Scientist: The target is a Bola-like protein from Viridiplantae.

Target sequence: MSAAAAAVPKGPIATSIQSKLQDALQPSSLSVQNDSHKHAGHSGNPSGAPDAETHFKVEIVSAAFDGKNAVQRHRMVYQLLQEEIDAGLHALALKTKTPAEVGRQ

Starting minibinder: SVLKRAKKLLKAAKRYVVENPSTPEDDNLMANAILMFQYVTSGPNIGNPERIAAAREVLKEAEKNGLFPPEIIKEFFEILDEQQ

Modelled complex:
């Protein structure tokens, strides 16, 4: 079975997202995944280029989200990533949690 | 104007999410839809067809999952259609 999708090198937008979120939110868990290849030929990634950085799935666990609802948390992230959004980031699928929310009850 | 309607809709949608907490997955999807819609209805990305299409994709997923009151979801799509 092919693992070719996992071989795409991390590009400058993905690197910037990871660095900015790590620095600003000091997350206990951070996953930044470039999903642009799943949208090749769609309006958000019309070229289908293998190095395209237009669609990301980002999962963040951070205490910085304590006391904030989902809209507030997502706004924090969008504000941190304004430059990446301006550079061509079209879709950002966010999953935000606090460490307490990750703990099982 | 269309942009005034968008601002009014965004306030209503944000309030709805705060007042009607749901599963984390549903809350995240609603928040993503709100912010992607905001990006195409305010600021430098007004009318950007690629971002409008991305916002429509997220809104279609929200609709499929029964998220937001029908009047809110309908107005989201009406405003996006008027932007094209």
């Amino acid at each position: 079975m092919s693992a070719a999708a996992a071989a795409v090198p991390k590009g400058p937008i993905a690197t910037s997202i990871q660095s900015k979120l790590q620095d600003a939110l000091q997350p206990s868990s951070l996953s930044v995944q470039n999903d642009s290849h799943k949208h090749a030929g769609h309006s958000g990634n019309p070229s289908g280029a293998p190095d395209a950085e237009t669609h990301f799935k980002v999962e963040i666990v951070s205490a910085a989200f304590d006391g904030k609802n989902a809209v507030q948390r997502h706004r924090m992230v969008y504000q941190l990533l304004q430059e990446e959004i301006d550079a061509g980031l079209h879709a950002l699928a966010l999953k935000t949690k606090t460490p307490a929310e990750v703990g099982r009850q | 104007s269309v942009l005034k309607r968008a601002k009014k809709l965004l306030k209503a949608a944000k309030r709805y999410v705060v007042e009607n907490p749901s599963t984390p997955e549903d809350d995240n999807l609603m928040a993503n839809a709100i912010l992607m819609f905001q990006y195409v209805t305010s600021g430098p990305n007004i009318g950007n067809p690629e971002r409008i299409a991305a916002a429509r994709e997220v809104l279609k997923e929200a609709e499929k999952n029964g998220l937001f009151p029908p009047e809110i979801i309908k107005e989201f799509f009406e405003i996006l259609d008027e932007q094209q």

All structures and binding effects here are computed predictions, not experimental findings.

Is tryptophan in place of the binder's Asp27 a neutral change for binding?

Colleague: No, it's predicted to be detrimental. Asp27, in helix 2, only grazes the target's Ala70. The variant has no reliable modelled pose, so contacts can't explain the loss.

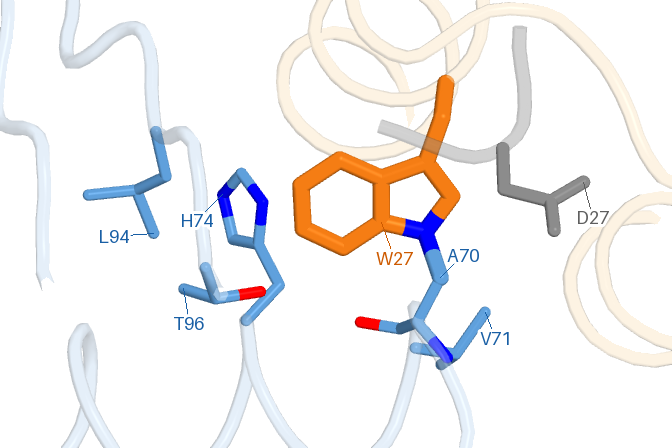
Tryptophan (orange) in place of binder Asp27 (gray), with target Ala70, Val71 and His74 (blue). In every panel, a dashed line is a polar contact in that particular model; the description keeps to bonds found in a majority of the models.

Scientist: With methionine in place of Ala53, does the binder hold the target more tightly than the running best?

Colleague: No, predicted binding is essentially unchanged. Ala53, in helix 3, just brushes the target's Ser43, and where methionine would sit is uncertain. Alanine stays.

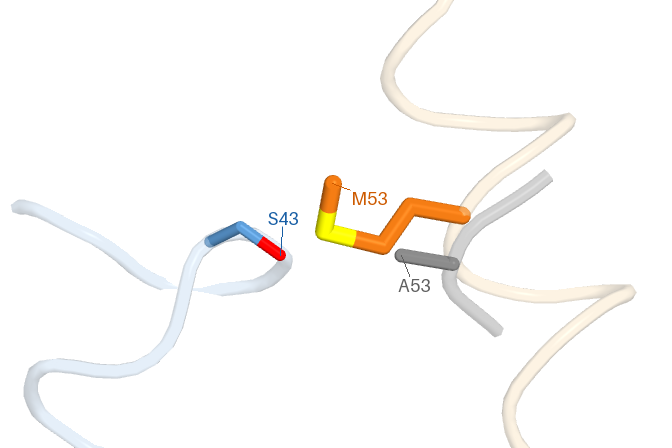
Methionine in place of binder Ala53, with target Ser43.

Scientist: Does leucine in place of Arg51 undermine what the running best does well?

Colleague: No, it's predicted to keep pace. Arg51, in helix 3, rests against the target's Ile85 and hydrogen-bonds to the backbone there and at Leu89. Leucine's side chain cannot make those bonds, and without a dependable pose its tolerance is unexplained. Arginine stays.

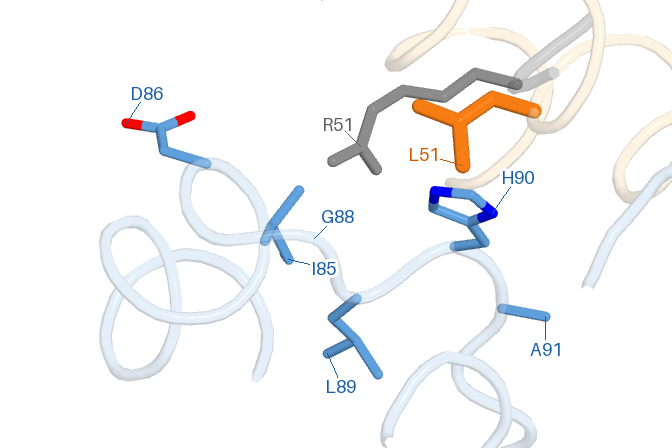
Leucine in place of binder Arg51, with target Ile85, Leu89 and His90.

Scientist: Is leucine in place of the binder's Asn32 neutral?

Colleague: No, it's computed to be detrimental. Asn32, in helix 2, hydrogen-bonds to the target's His74. Leucine is similar in size but nonpolar, so losing the amide may be the cost, though the variant's pose is uncertain.

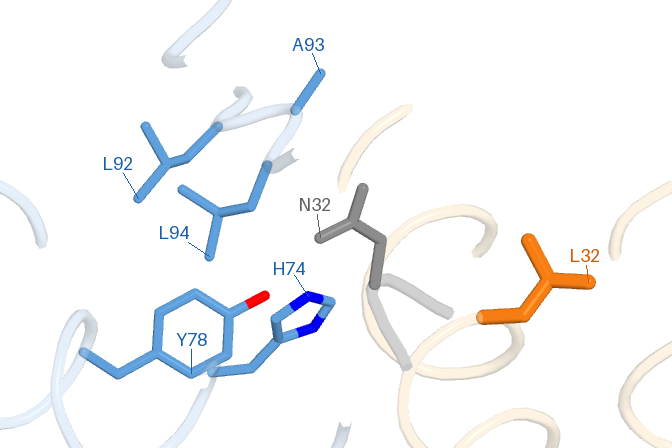
Leucine in place of binder Asn32, with target His74, Tyr78 and Leu94.

Scientist: Does the variant with proline in place of Glu50 bind more tightly?

Colleague: Yes, far more tightly in the predictions, and it becomes the running best. Glu50 touches and hydrogen-bonds to the target's His90. Proline gives up that bond but nestles against both His90 and Gly44 in the target's loops. Binder Asn32, Met36 and Arg51 also gain packing against target Leu94, Ala93 and His90, respectively. Proline often suits a helix's first turn, so it may steady helix 3 while fitting these loops.

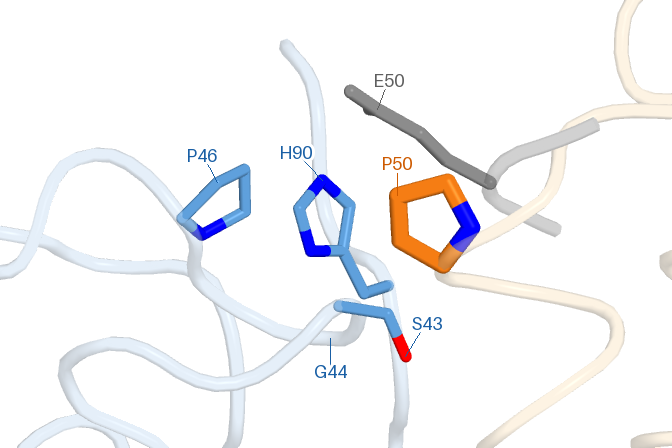
Proline in place of binder Glu50, with target Gly44 and His90.

Scientist: Does serine in place of Glu57 undermine this running best?

Colleague: No, it's expected to keep pace, and isn't carried forward. Glu57, in helix 3, skims the target's His39, while serine makes no lasting contact. That touch seems to matter little.

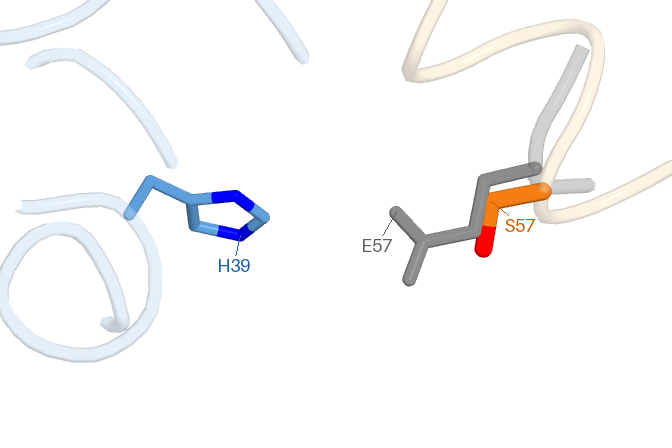
Serine in place of binder Glu57, with target His39.

Scientist: Is valine in place of the binder's Arg51 a neutral change?

Colleague: No, it's predicted to be detrimental. Valine still meets the target's His90 but loses the hydrogen bond to the backbone of Leu89. Packing shifts elsewhere, and binder Asn28 loses its bond to target Thr96. Since leucine is tolerated in the starting design, valine's short, branched shape, less suited to helices, may matter too.

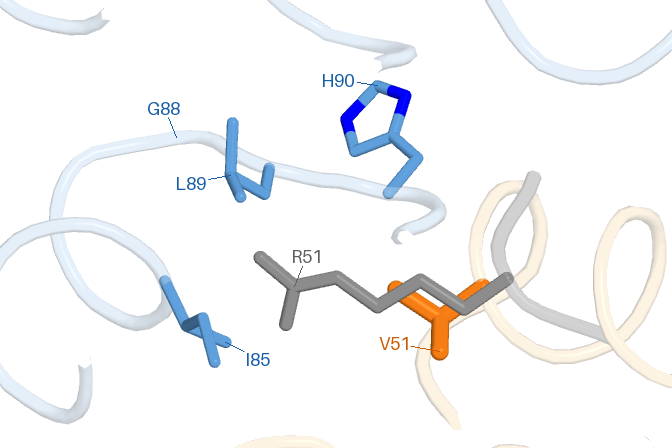
Valine in place of binder Arg51, with target Leu89 and His90.

Scientist: Does the variant with arginine in place of Glu25 bind more tightly?

Colleague: No, predicted binding is far weaker. Glu25, in helix 2, lightly touches the target's Lys97. Reversing the charge could turn attraction into repulsion, but there's no trustworthy pose to confirm it.

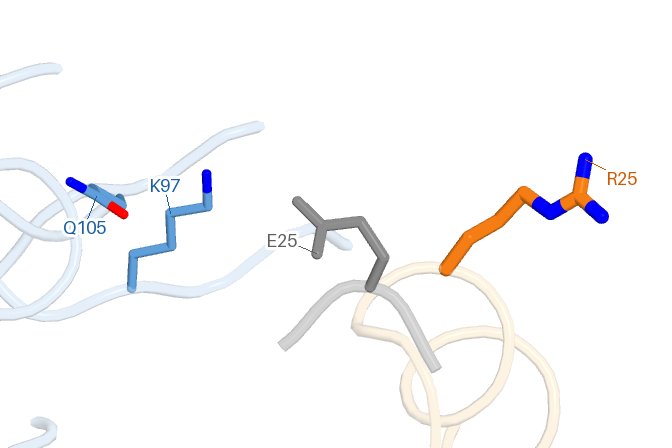
Arginine in place of binder Glu25, with target Lys97 and Gln105.

Scientist: Do isoleucine in place of Ala31 and threonine in place of Pro50 together undermine the running best?

Colleague: Yes, severely, according to the predictions. In helix 2, isoleucine meets the same target residues as alanine: Ala70, Val71 and His74. Threonine loses the target's Gly44 and hardly reaches His90. Crowding at 31 or looser packing at 50 could be responsible, but neither mutation is isolated.

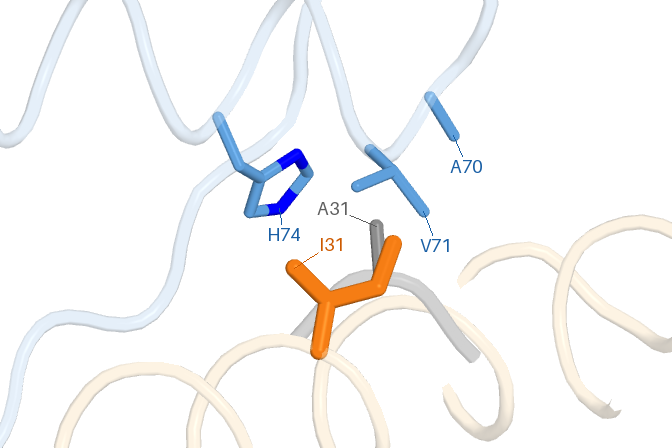
Isoleucine in place of binder Ala31, with target Ala70, Val71 and His74.

Scientist: Is it neutral to give the binder proline in place of Glu25 and leucine in place of Ala53?

Colleague: No, it's predicted to be highly detrimental. The original residues make only glancing contact with the target's Lys97 and Ser43, respectively. The variant can't be placed reliably, so the cause remains open.

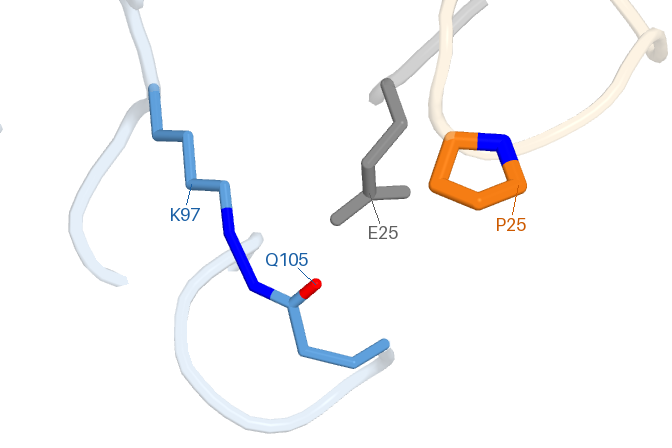
Proline in place of binder Glu25, laid onto the earlier design's pose, with target Lys97 and Gln105.

Scientist: With aspartate in place of Arg51, does the binder hold on more tightly?

Colleague: No, modelled binding is far weaker. Aspartate trades the bond to the target's Leu89 for one to His55, and its backbone bonds to that of His90. However, binder Asn32 loses its bond to target His74 and its packing against Leu94, while binder Pro50 leaves target His90. The new bonds apparently come at the expense of the wider fit.

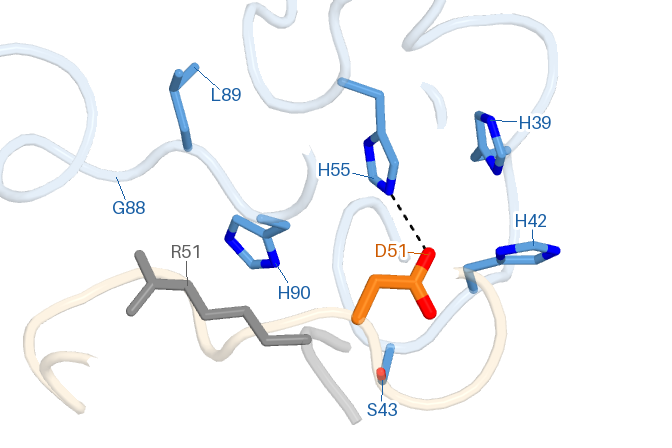
Aspartate in place of binder Arg51, with target His55, Leu89 and His90.

Scientist: Do isoleucine in place of Ala31 and phenylalanine in place of Met36 undermine the running best?

Colleague: Yes, the predicted loss is large. Isoleucine again keeps alanine's partners, while position 36, also in helix 2, moves from the target's Ala93 to His90 and Ala91. Despite some new packing elsewhere, binder Asn28 loses its hold on target Lys95 and Thr96. Added bulk may shift the helix along the target's strand, though neither mutation can be blamed alone.

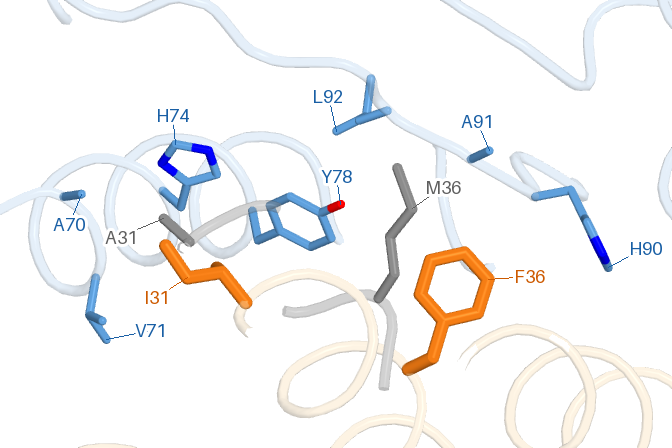
Phenylalanine and isoleucine in place of binder Met36 and Ala31, with target Val71, His74, His90 and Ala91.

Scientist: Is methionine in place of the binder's Tyr39 neutral?

Colleague: No, it's predicted to be beneficial, and joins Pro50 in the running best. Both side chains reach from helix 2 to the target's Ile85, so contacts alone don't explain the gain. Flexible methionine may fit this hydrophobic patch better than a rigid ring.

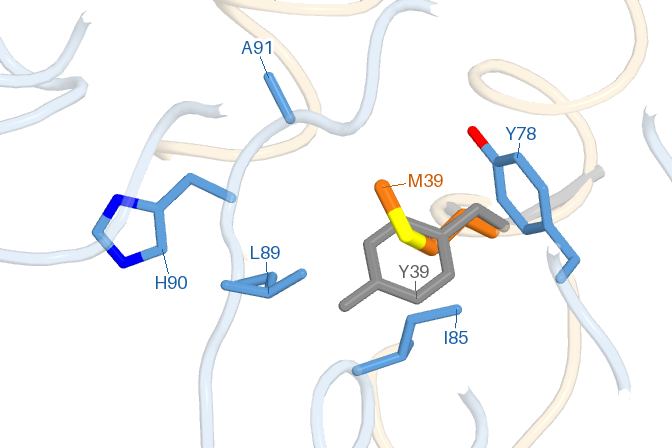
Methionine in place of binder Tyr39, with target Tyr78, Ile85 and Leu89.

Scientist: Does the variant with asparagine in place of Val17 and serine in place of Pro50 bind more tightly?

Colleague: No, computed binding is far weaker. Val17, in helix 1, leans on the target's Val71, which asparagine scarcely reaches. Pro50 lies against the target's Ser43, Gly44 and His90, whereas serine only grazes His90. Binder Asn32 also swaps hydrogen-bond partners. Both mutations sacrifice nonpolar packing, so either could contribute.

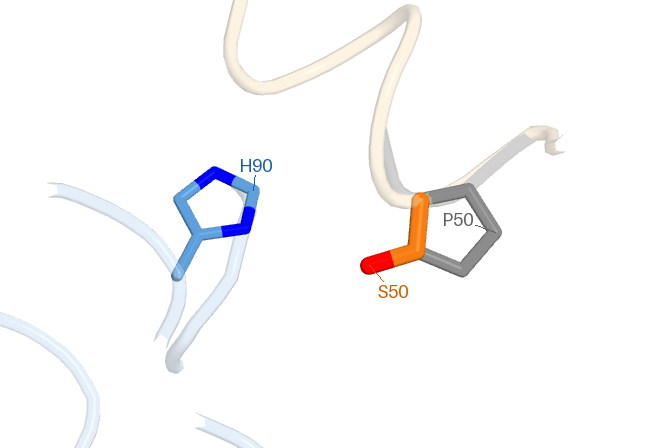
Serine in place of binder Pro50, with the old binder laid onto the new pose and target His90 shown.

Scientist: Do phenylalanine in place of Leu35 and arginine in place of Pro44 undermine the running best?

Colleague: No, they're predicted to build on it, and both are carried forward. Leu35, in helix 2, contacts the target's His74 and Tyr78, and the broader ring also reaches Val71 and Arg75. In a binder loop, Pro44 has no lasting contact, while arginine just reaches the oppositely charged target Asp86. Binder Val18 gains contact with target Val71, and binder Asn28 trades bonds to target His74 and Thr96 for one to the backbone of Leu94. Wider packing and charge attraction could each help.

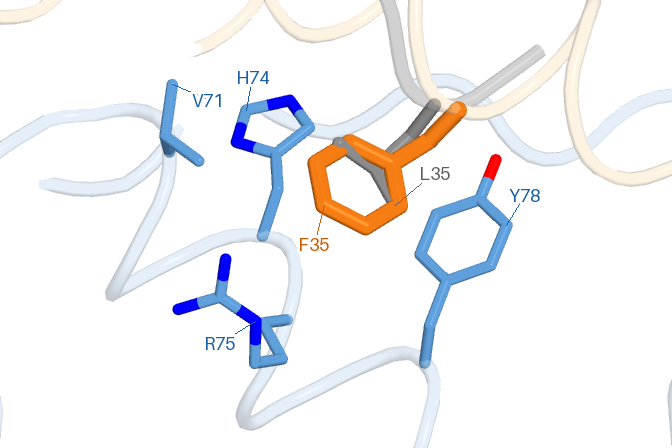
Phenylalanine in place of binder Leu35, with target Val71, His74, Arg75 and Tyr78.

Scientist: Is tryptophan in place of the binder's Met39 neutral?

Colleague: No, it's predicted to be detrimental. Tryptophan keeps methionine's contacts with the target's Tyr78, Ile85 and Leu89 and adds His90, Ala91 and Leu92. But binder Val18 and Met36 lose target Val71 and Ala93, respectively, and binder Asn28 switches partners again. As with tyrosine, a large ring may suit the overall fit less well.

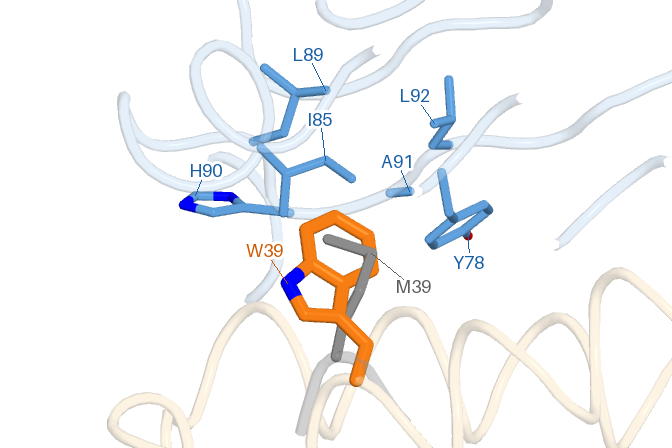
Tryptophan in place of binder Met39, with target Tyr78, Ile85, Leu89 and His90.

Scientist: Which design ranks best overall?

Colleague: The one with Phe35, Met39, Arg44 and Pro50, which is predicted to bind far better than the start.

Its sequence: SVLKRAKKLLKAAKRYVVENPSTPEDDNLMANAIFMFQMVTSGRNIGNPPRIAAAREVLKEAEKNGLFPPEIIKEFFEILDEQQ

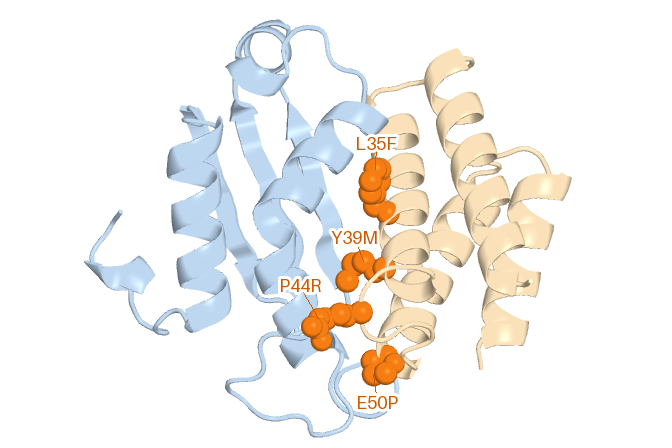
The final complex, with the target pale blue, the binder pale orange and side chains that differ from the start as orange spheres.

Scientist: What does this target want from a binder?

Colleague: The predictions favor nonpolar side chains over the target's helical face. Binder Val17 and Val18 cover target Val71, a small Ala31 sits against Ala70 and His74, an aromatic Phe35 spans Val71 to Tyr78, and a flexible Met39 meets Tyr78, Ile85 and Leu89.

Along the target's strand, they favor the binder's polar Asn28 and Asn32, which bond to the backbone of target Leu94, with Asn32 also bonding to His74. Binder Met36 lies over target Ala91 and Ala93. At the target's loops, they favor the binder's rigid Pro50 against Gly44 and His90, and its long Arg51 reaching the backbone of Ile85 and Leu89.

In the binder, they disfavor arginine at 25, tryptophan at 27 or 39, leucine at 32, and valine or aspartate at 51. Isoleucine at 31 and small polar residues at 17 or 50 also look risky, though that evidence, like the support for Phe35 and Arg44, comes only from paired mutations.